The target is a TetR family transcriptional regulator from Nocardia, possibly a single domain of it.

Target sequence (residues unprefixed): MSGWLADGRAELASERILDAVRALFIEKGVSGIGMAEVAEAAGCSRATLYRYFENRQALYVAFAGREARQVVERVWRDPARPAATDPADRLLDGLTALLAEVRKTPHLAVWFAADNAGIVAQLSNSSAVLDALAADFVSGFRPGLPTTAAQRVGQWVIRAMVSLLTLPGNGEDEERTMLRTFVLPFLLDERTVVE

Starting antibody Fv (heavy chain H:, light chain L:, each numbered sequentially): VH: EVQLLESGGRLVQPGGSLTLSCAASGFFFSFYSMSWLRQAPGKGLEWVSGINGDGSSTYYAASVKGRFTISRDNSKNTLYLQMNSLTADDTAVYYCAKGGFLFSDTGNFQYWGQGTLVTVSS VL: DIQMTQSPSTLSASVGDRVNITCRASQSISNYLAWYQQKPGKAPKFLMYKASKLMTGVPSRFSGSGSGTEFTLTISSLQPDDFATYYCQHTLSLLATFGQGTKVEIK

A model of the two together, with the target as the first chain:
């Protein structure tokens, strides 16, 4: 254990802890994991774990933020990059691919089981990384939107995505229709954001 | 909060080589396309090269293709431009610019560095 | 490749004047056009996207119009801070192309 801490980077150490948490979620689910189990799985002392993550909520928020970033990277790297000039179709395809990627990834899909809806709601409201990703995503389509408004639209997009992951629509076509009808207008600068 | 800082510009002789760097902070670097642009003294803006978020796709203006190589190191939040076979026509201030988020990338350049001067002269 | 042509190359005007700058594309770019302002020794400043949508903090005296192949940037009442060079750019693809610029000078 001293070897990976001796590499001297808090960033590196925290990544190893989050990797261990990923395996635990697959094995034991989300609600049954304590900090002692995390320390054991990560191969570090509980004192070391608390140095990087103040409590279980902080650990889960950091995990959610990292996984969100990695899911977005995997989806956006896929070779189905549209050649079309229609931003709406690219956006629908991207959002649909995000839903599919989460659903096919066991350590992510487990979060959206009905038993975990409250935990997911708290995490999606608490993640600075997820908030920043969503705000940056909005700003890519609406660079003229003030920061506060971009954050607000981003929060709406997060809520829509979490809702669909928790309560799936009746097939992909229905989910695309819901996204096109109720999410895309705010991203495509088709609807005024009210103070 | 978005910050881009170019470095590496200097005086180089014709036929020489040079690598420019751009240190990025304030955003999730790997999610964004990045570009190099340039402006010769007293002239207009010219897009030089672009790279997608994971570095798997690179793009070049015809004037530099085959001579310049764009790259990025996402672990260091750094964009690079390797310039070879330099000529006087390459004399310019070189700017690093943040592109858009992949599927939201509309080719807009909202954030620019301050630029670094490359002079190609004998 | 889509070529962008600006006119005029240079424009002399006085404070308070209405100024129009034209940008033409060699083929249709719908409304995927951006405008930039650049002052000497500074990086360009992003003013406007989708031909007519202002960036936050850009004064309302700036407006944009057009679609297809012809676009106009208008400054309704020129202010001292507006003396600069203006560039259009198509944003249809990642292969960005700029107009050659229009310099707005004091008359």
């Amino acid at each position: 254990m001293s070897g990976w801490l001796a590499d001297g980077r808090a960033e590196l150490a925290s990544e190893r802890i989050l990797d261990a948490v990923r395996a635990l979620f697959i094995e034991k689910g989300v609600s049954g994991i304590g900090m002692a189990e995390v320390a054991e799985a990560a191969g570090c002392s509980r004192a070391t774990l608390y140095r990087y993550f103040e409590n279980r909520q902080a650990l889960y928020v950091a995990f959610a933020g990292r996984e969100a970033r990695q899911v977005v990277e995997r989806v956006w790297r896929d070779p189905a990059r549209p050649a079309a000039t229609d931003p709406a179709d690219r956006l629908l395809d991207g959002l649909t691919a995000l839903l599919a990627e989460v659903r096919k990834t066991p350590h992510l899909a487990v979060w959206f089981a009905a038993d975990n809806a409250g935990i997911v709601a708290q995490l999606s409201n608490s993640s600075a990384v997820l908030d920043a990703l969503a705000a940056d995503f909005v700003s890519g389509f609406r660079p003229g939107l003030p920061t506060t408004a971009a954050q607000r639209v981003g929060q709406w997009v997060i809520r829509a995505m979490v809702s669909l992951l928790t309560l799936p629509g009746n097939g992909e076509d229905e989910e695309r229709t819901m996204l096109r009808t109720f999410v895309l207008p705010f991203l495509l600068d088709e609807r005024t954001v009210v103070e | 909060e978005v910050q881009l800082l170019e470095s590496g510009g200097r005086l180089v002789q014709p036929g020489g080589s040079l690598t420019l760097s751009c240190a990025a902070s304030g955003f999730f670097f790997s999610f964004y396309s990045m570009s190099w642009l340039r402006q010769a003294p007293g002239k207009g803006l010219e897009w030089v090269s672009g790279i997608n978020g994971d570095g798997s796709s690179t793009y070049y203006a015809a004037s530099v293709k085959g001579r310049f190589t764009i790259s990025r190191d996402n672990s260091k939040n750094t964009l690079y431009l390797q310039m070879n076979s330099l000529t006087a026509d390459d004399t310019a201030v070189y700017y690093c610019a943040k592109g858009g988020f992949l599927f939201s990338d509309t080719g807009n350049f909202q954030y620019w560095g301050q630029g670094t001067l490359v002079t190609v002269s004998s | 490749d889509i070529q962008m042509t600006q006119s005029p190359s240079t424009l002399s005007a006085s404070v308070g004047d209405r100024v129009n700058i034209t940008c033409r594309a060699s083929q249709s770019i719908s409304n995927y056009l951006a405008w930039y302002q650049q002052k000497p020794g500074k990086a360009p400043k992003f003013l406007m996207y989708k031909a007519s949508k202002l960036m936050t903090g850009v004064p309302s005296r700036f407006s944009g119009s057009g679609s297809g192949t012809e676009f106009t940037l208008t400054i309704s009442s020129l202010q001292p801070d507006d003396f600069a060079t203006y560039y259009c750019q198509h944003t249809l693809s990642l292969l960005a192309t700029f107009g050659q610029g229009t310099k707005v000078e004091i008359k």

All structures and changes in binding described here are predicted, not measured.

The first design changes H:Phe103 to Pro and H:Ser104 to Asn in CDR-H3, a pair that appears to disfavor predicted binding. Neither it nor the starting antibody can be placed reliably on the target, so contacts offer no explanation. The starting sequence remains the working design.

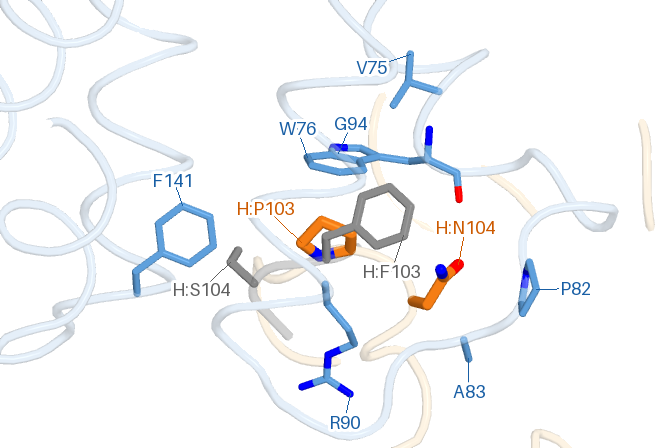
H:Phe103 to Pro and H:Ser104 to Asn near target Trp76, Arg90 and Phe141, with old side chains gray, new ones orange and target residues blue. Throughout, dashed lines are the polar contacts of just the one model drawn; the text follows the consensus of the predictions, so the two can differ.

Changing H:Tyr32 to Asp in CDR-H1 and L:Leu54 to Pro in CDR-L2 probably impairs binding in the model. The placement is again too uncertain to interpret, and both substitutions are dropped.

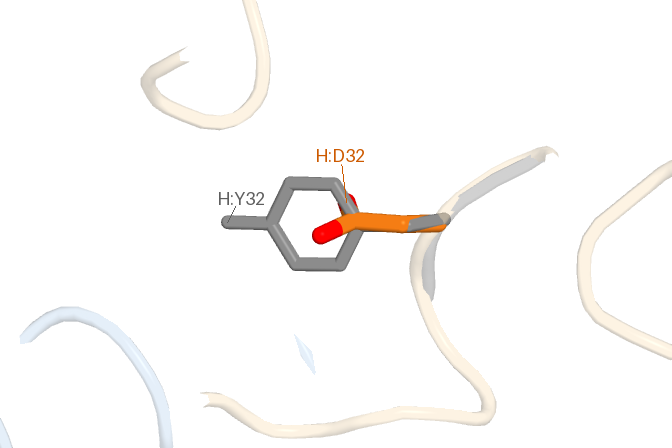
H:Tyr32 to Asp, with the old binder laid onto the new pose and no target residue close enough to draw.

H:Asn52 to Gly in CDR-H2, together with L:Lys53 to Asn in CDR-L2, is predicted to make the antibody bind better. A credible complex now emerges: H:Gly52 grazes target Trp76 and Asp78, and L:Asn53 rests against Glu190. Glycine may let CDR-H2 approach the target loop more closely, though the two effects cannot be separated. This becomes the working design.

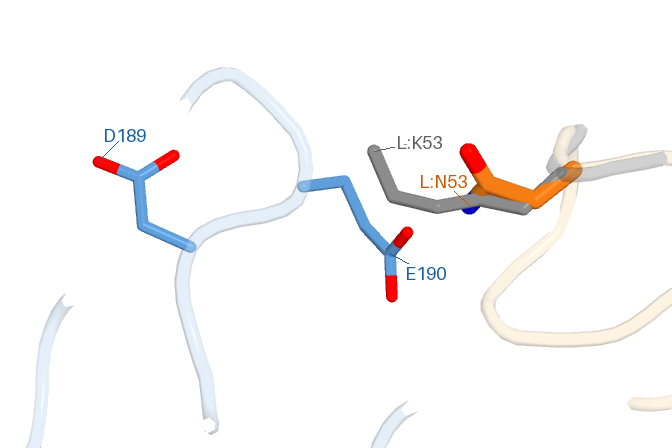
L:Lys53 to Asn beside target Asp189 and Glu190.

With H:Ser33 to Lys in CDR-H1 and H:Phe101 to Trp in CDR-H3, the predicted association seems to improve. H:Ser33 only brushed Trp76, and the lysine finds no stable partner. H:Phe101 lay against Leu133, Asp136 and Phe137, whereas the tryptophan meets Trp76, Phe137, Gly140 and Phe141, an aromatic patch that plausibly suits its larger ring.

The whole antibody also shifts. H:Phe28 reaches Arg69, H:Tyr32 hydrogen-bonds to the Asp136 backbone, H:Phe103 trades Val75 for Trp76, and H:Ser104 leaves Gly140 and Phe141. The credit belongs to the pair, and both are carried forward.

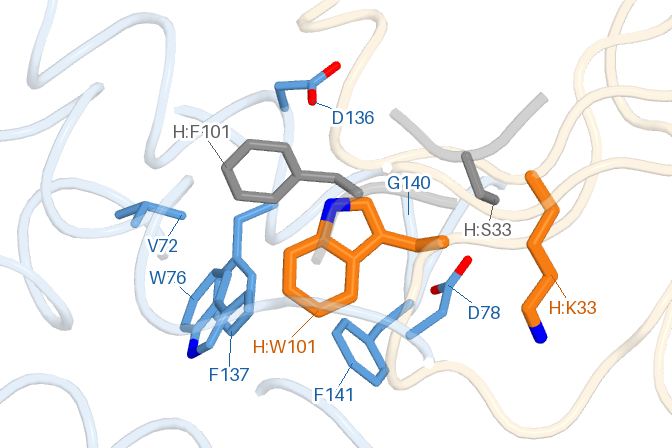
H:Phe101 to Trp and H:Ser33 to Lys, with target Trp76, Asp78, Phe137 and Phe141.

Taken together, H:Trp101 to Phe and H:Gln110 to Asp, both in CDR-H3, appear to disfavor predicted binding. The smaller ring keeps Phe137 but gives up Trp76, Gly140 and Phe141, while the aspartate hardly reaches Pro143, on which the glutamine rested. Either loss may outweigh the contacts gained by H:Phe103 and L:Thr56. The working design stands.

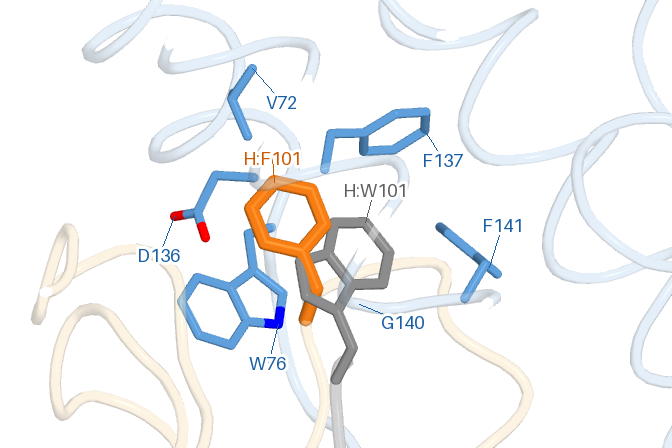
H:Trp101 to Phe among target Trp76, Phe137, Gly140 and Phe141.

H:Phe103 to Leu probably makes no difference to computed binding. Leucine retains Trp76 but loses Gly94 and Phe141, and neighboring H:Ser104 picks up Phe141. A hydrophobic side chain against Trp76 may be enough here, aromatic or not. The working design keeps its phenylalanine.

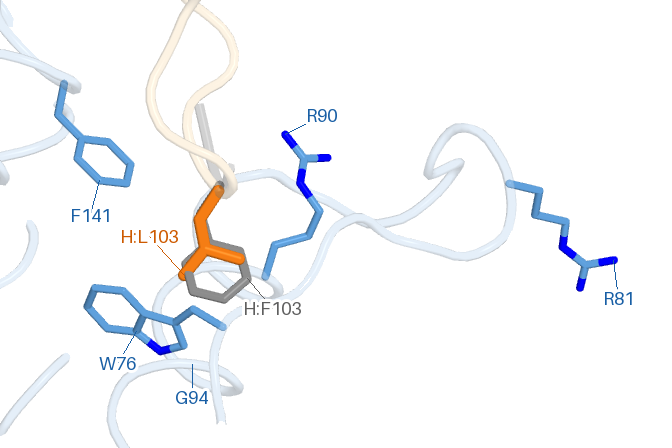
H:Phe103 to Leu near target Trp76, Gly94 and Phe141.

Returning H:Gly52 to Asn while changing the framework residue L:Tyr49 to Arg is predicted to make the antibody bind far worse. The glycine sat at the edge of Asp78, and the tyrosine lay against Pro143 and Glu190. Arginine might be expected to suit a glutamate, yet the complex loses any dependable arrangement. Either substitution could be responsible, and neither is kept.

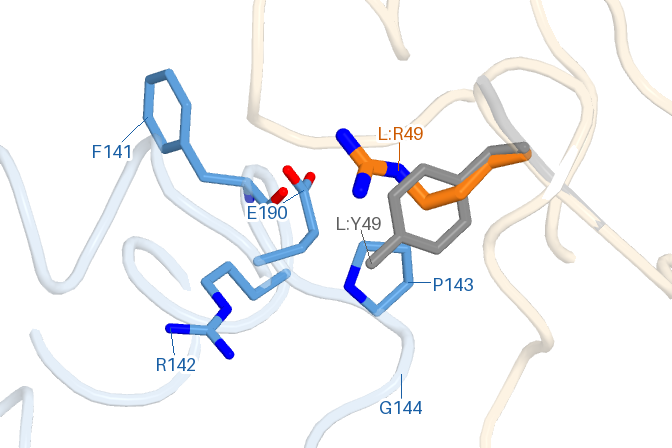
L:Tyr49 to Arg, laid onto the earlier pose, near target Pro143, Gly144 and Glu190.

With H:Phe28 to Tyr in CDR-H1, the predicted association seems to deteriorate. Phenylalanine touches Arg69, Ala132, Leu133 and Asp136 on the target's helices, but tyrosine retains only Ala132. The added hydroxyl may fit poorly on this partly hydrophobic surface. H:Gly53 also loses its backbone hydrogen bond to Asp78, and new bonds from H:Trp101 and L:Thr56 evidently do not compensate. H:Phe28 stays.

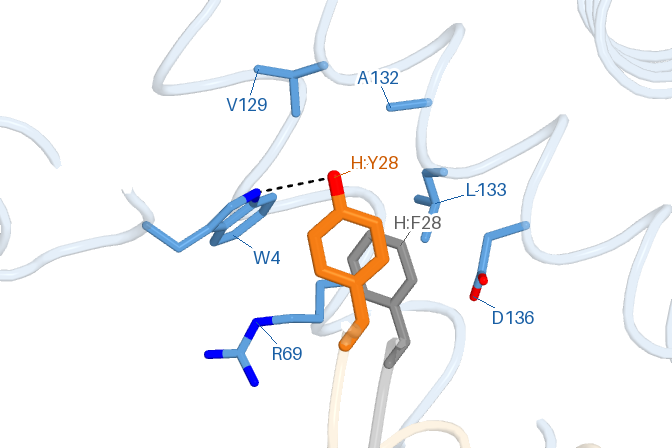
H:Phe28 to Tyr near target Arg69, Ala132, Leu133 and Asp136.

Taken on its own, H:Ser30 to Gln in CDR-H1 appears to favor predicted binding. Serine hydrogen-bonds to Glu73, whereas the longer glutamine lies against it. Meanwhile H:Trp101 gains Val72 and a hydrogen bond to the Asp136 backbone, and H:Phe103 reaches Arg90. The benefit may therefore come partly from better seating of CDR-H3. The glutamine joins the working design.

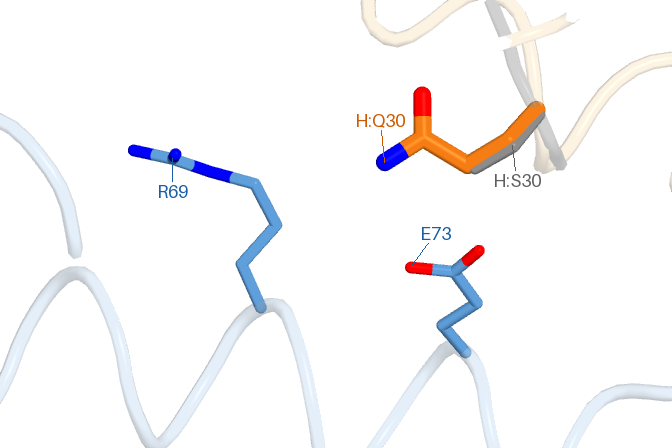
H:Ser30 to Gln beside target Arg69 and Glu73.

H:Tyr32 to Arg probably improves binding in the model. Tyrosine leans on Asp136 and hydrogen-bonds to both its side chain and its backbone. Arginine preserves the backbone bond, forms a salt bridge with the carboxylate and adds a hydrogen bond to Ser139, while H:Ser57 gains one to the Pro79 backbone. Charge complementarity is the likely reason, which also fits the earlier poor showing of aspartate here, although that came with a second substitution and no clear pose. The arginine is carried forward.

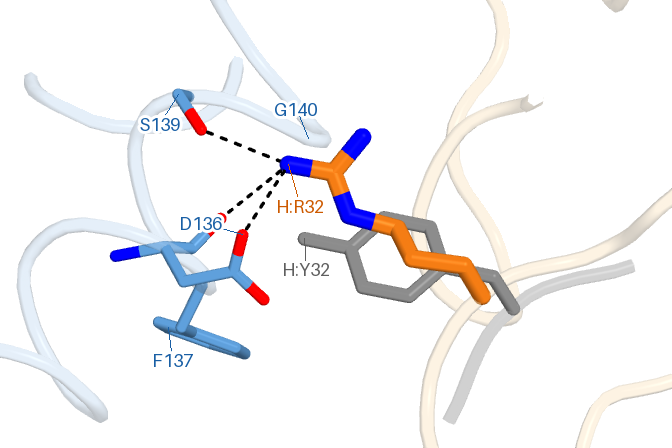
H:Tyr32 to Arg beside target Asp136 and Ser139.

H:Ser56 to Pro in CDR-H2 is predicted to make the antibody bind worse. The serine's backbone hydrogen-bonds to Asp78, while proline makes no lasting contact, and the bonds from H:Gly53 and H:Asp54 to Asp78 disappear too. Proline has no amide hydrogen to donate and restricts the backbone, so it may distort the whole turn. The serine is retained.

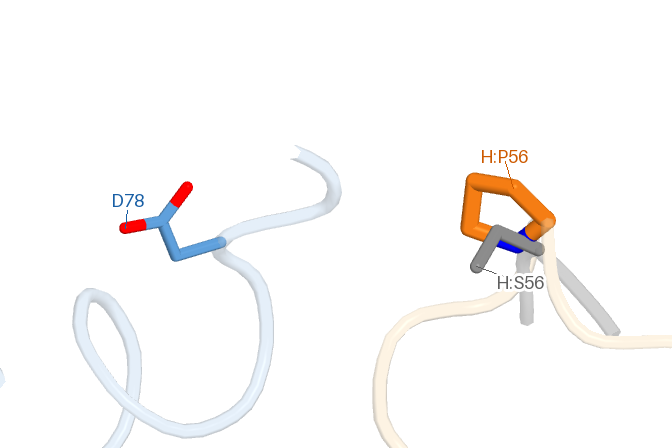
H:Ser56 to Pro beside target Asp78.

With H:Trp101 to Phe and, in CDR-L3, L:Leu94 to Thr, the predicted association seems to deteriorate. Tryptophan now spans Val72, Leu133, Asp136, Phe137 and Phe141 and hydrogen-bonds to Asp136. Phenylalanine, lacking the ring NH, merely touches Asp136 and Phe137. The threonine also loses the leucine's contact with Pro82. Both designs restoring H:Phe101 thus point toward tryptophan, though neither isolates it. The working design is unchanged.

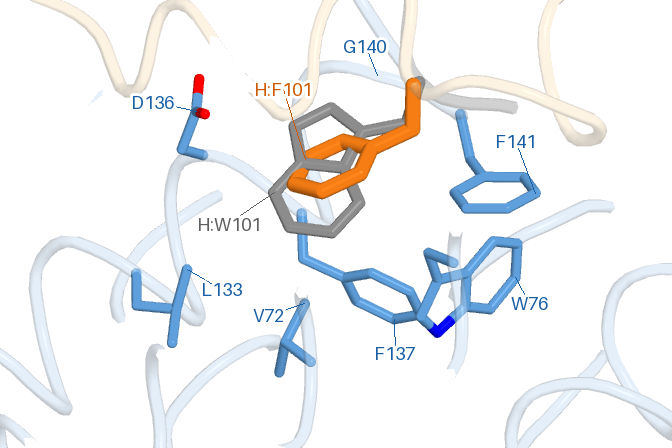
H:Trp101 to Phe among target Val72, Leu133, Asp136, Phe137 and Phe141.

Taken on its own, L:Tyr49 to Ala appears to disfavor predicted binding strongly. The tyrosine covers Pro143, Gly144 and Glu190, hydrogen-bonding to the Gly144 backbone and to Glu190. With alanine, the antibody no longer settles convincingly on the target. This single substitution suggests that a framework residue is an anchor, presumably through both ring and hydroxyl. The tyrosine stays.

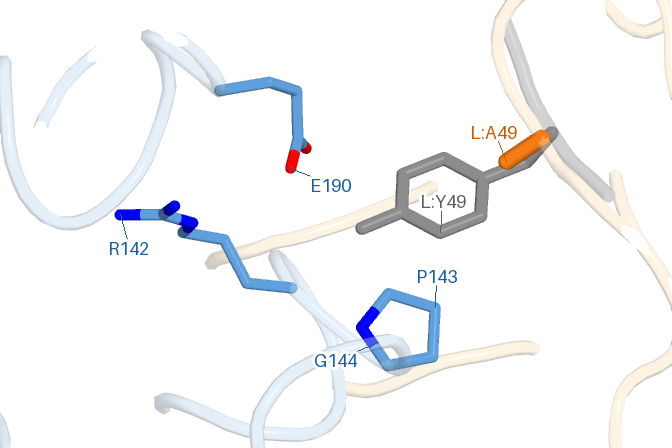
L:Tyr49 to Ala, laid onto the earlier pose, near target Pro143, Gly144 and Glu190.

Changing H:Leu102 to His in CDR-H3 and L:Tyr49 to Arg probably impairs binding severely in the model. The leucine lay along the target loop from Trp76 to Pro79, and the tyrosine held Pro143, Gly144 and Glu190. No trustworthy pose remains. Since replacing the tyrosine is already so costly alone, histidine cannot be judged separately. Both are discarded.

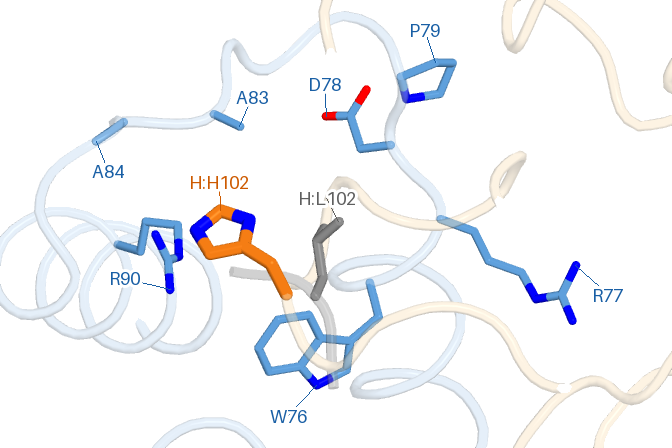
H:Leu102 to His beside target Trp76, Arg77, Asp78 and Pro79.

The best design overall carries H:Ser30 to Gln, H:Tyr32 to Arg, H:Ser33 to Lys, H:Asn52 to Gly, H:Phe101 to Trp and L:Lys53 to Asn. It is predicted to bind far better than the start, with moderate confidence in its interface.

Final sequence: VH: EVQLLESGGRLVQPGGSLTLSCAASGFFFQFRKMSWLRQAPGKGLEWVSGIGGDGSSTYYAASVKGRFTISRDNSKNTLYLQMNSLTADDTAVYYCAKGGWLFSDTGNFQYWGQGTLVTVSS VL: DIQMTQSPSTLSASVGDRVNITCRASQSISNYLAWYQQKPGKAPKFLMYKASNLMTGVPSRFSGSGSGTEFTLTISSLQPDDFATYYCQHTLSLLATFGQGTKVEIK

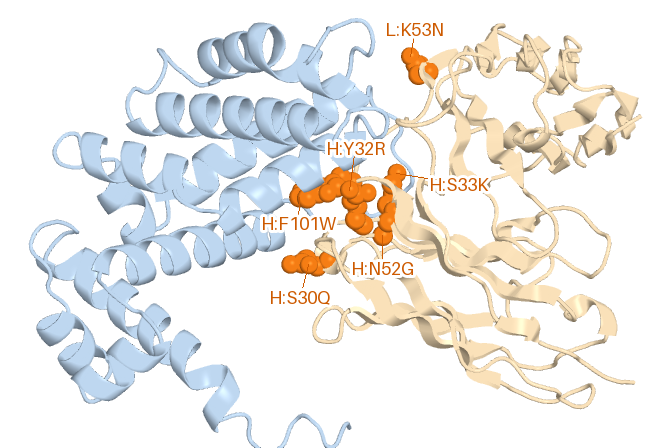
The whole final complex, with the target pale blue, the binder pale orange and side chains that differ from the start as orange spheres.

On the target's helices, the predictions favor large hydrophobic rings with polar partners alongside: phenylalanine at H:28 against Ala132 and Leu133, probably tryptophan at H:101 against Phe137 and Phe141, arginine at H:32 for Asp136, and glutamine at H:30 for Glu73. Along the loop from Trp76 to Pro79, they favor a CDR-H2 backbone free to hydrogen-bond with Asp78, possibly helped by glycine at H:52. Trp76 is covered by H:Leu102 and by H:103, where phenylalanine and leucine serve about equally. At Pro143, Gly144 and Glu190, they strongly favor tyrosine at L:49.

The predictions argue against replacing that tyrosine, adding a hydroxyl at H:28 or placing proline at H:56. Less certainly, because these substitutions always came in pairs, they also discourage shrinking H:101 or putting an acid at H:32.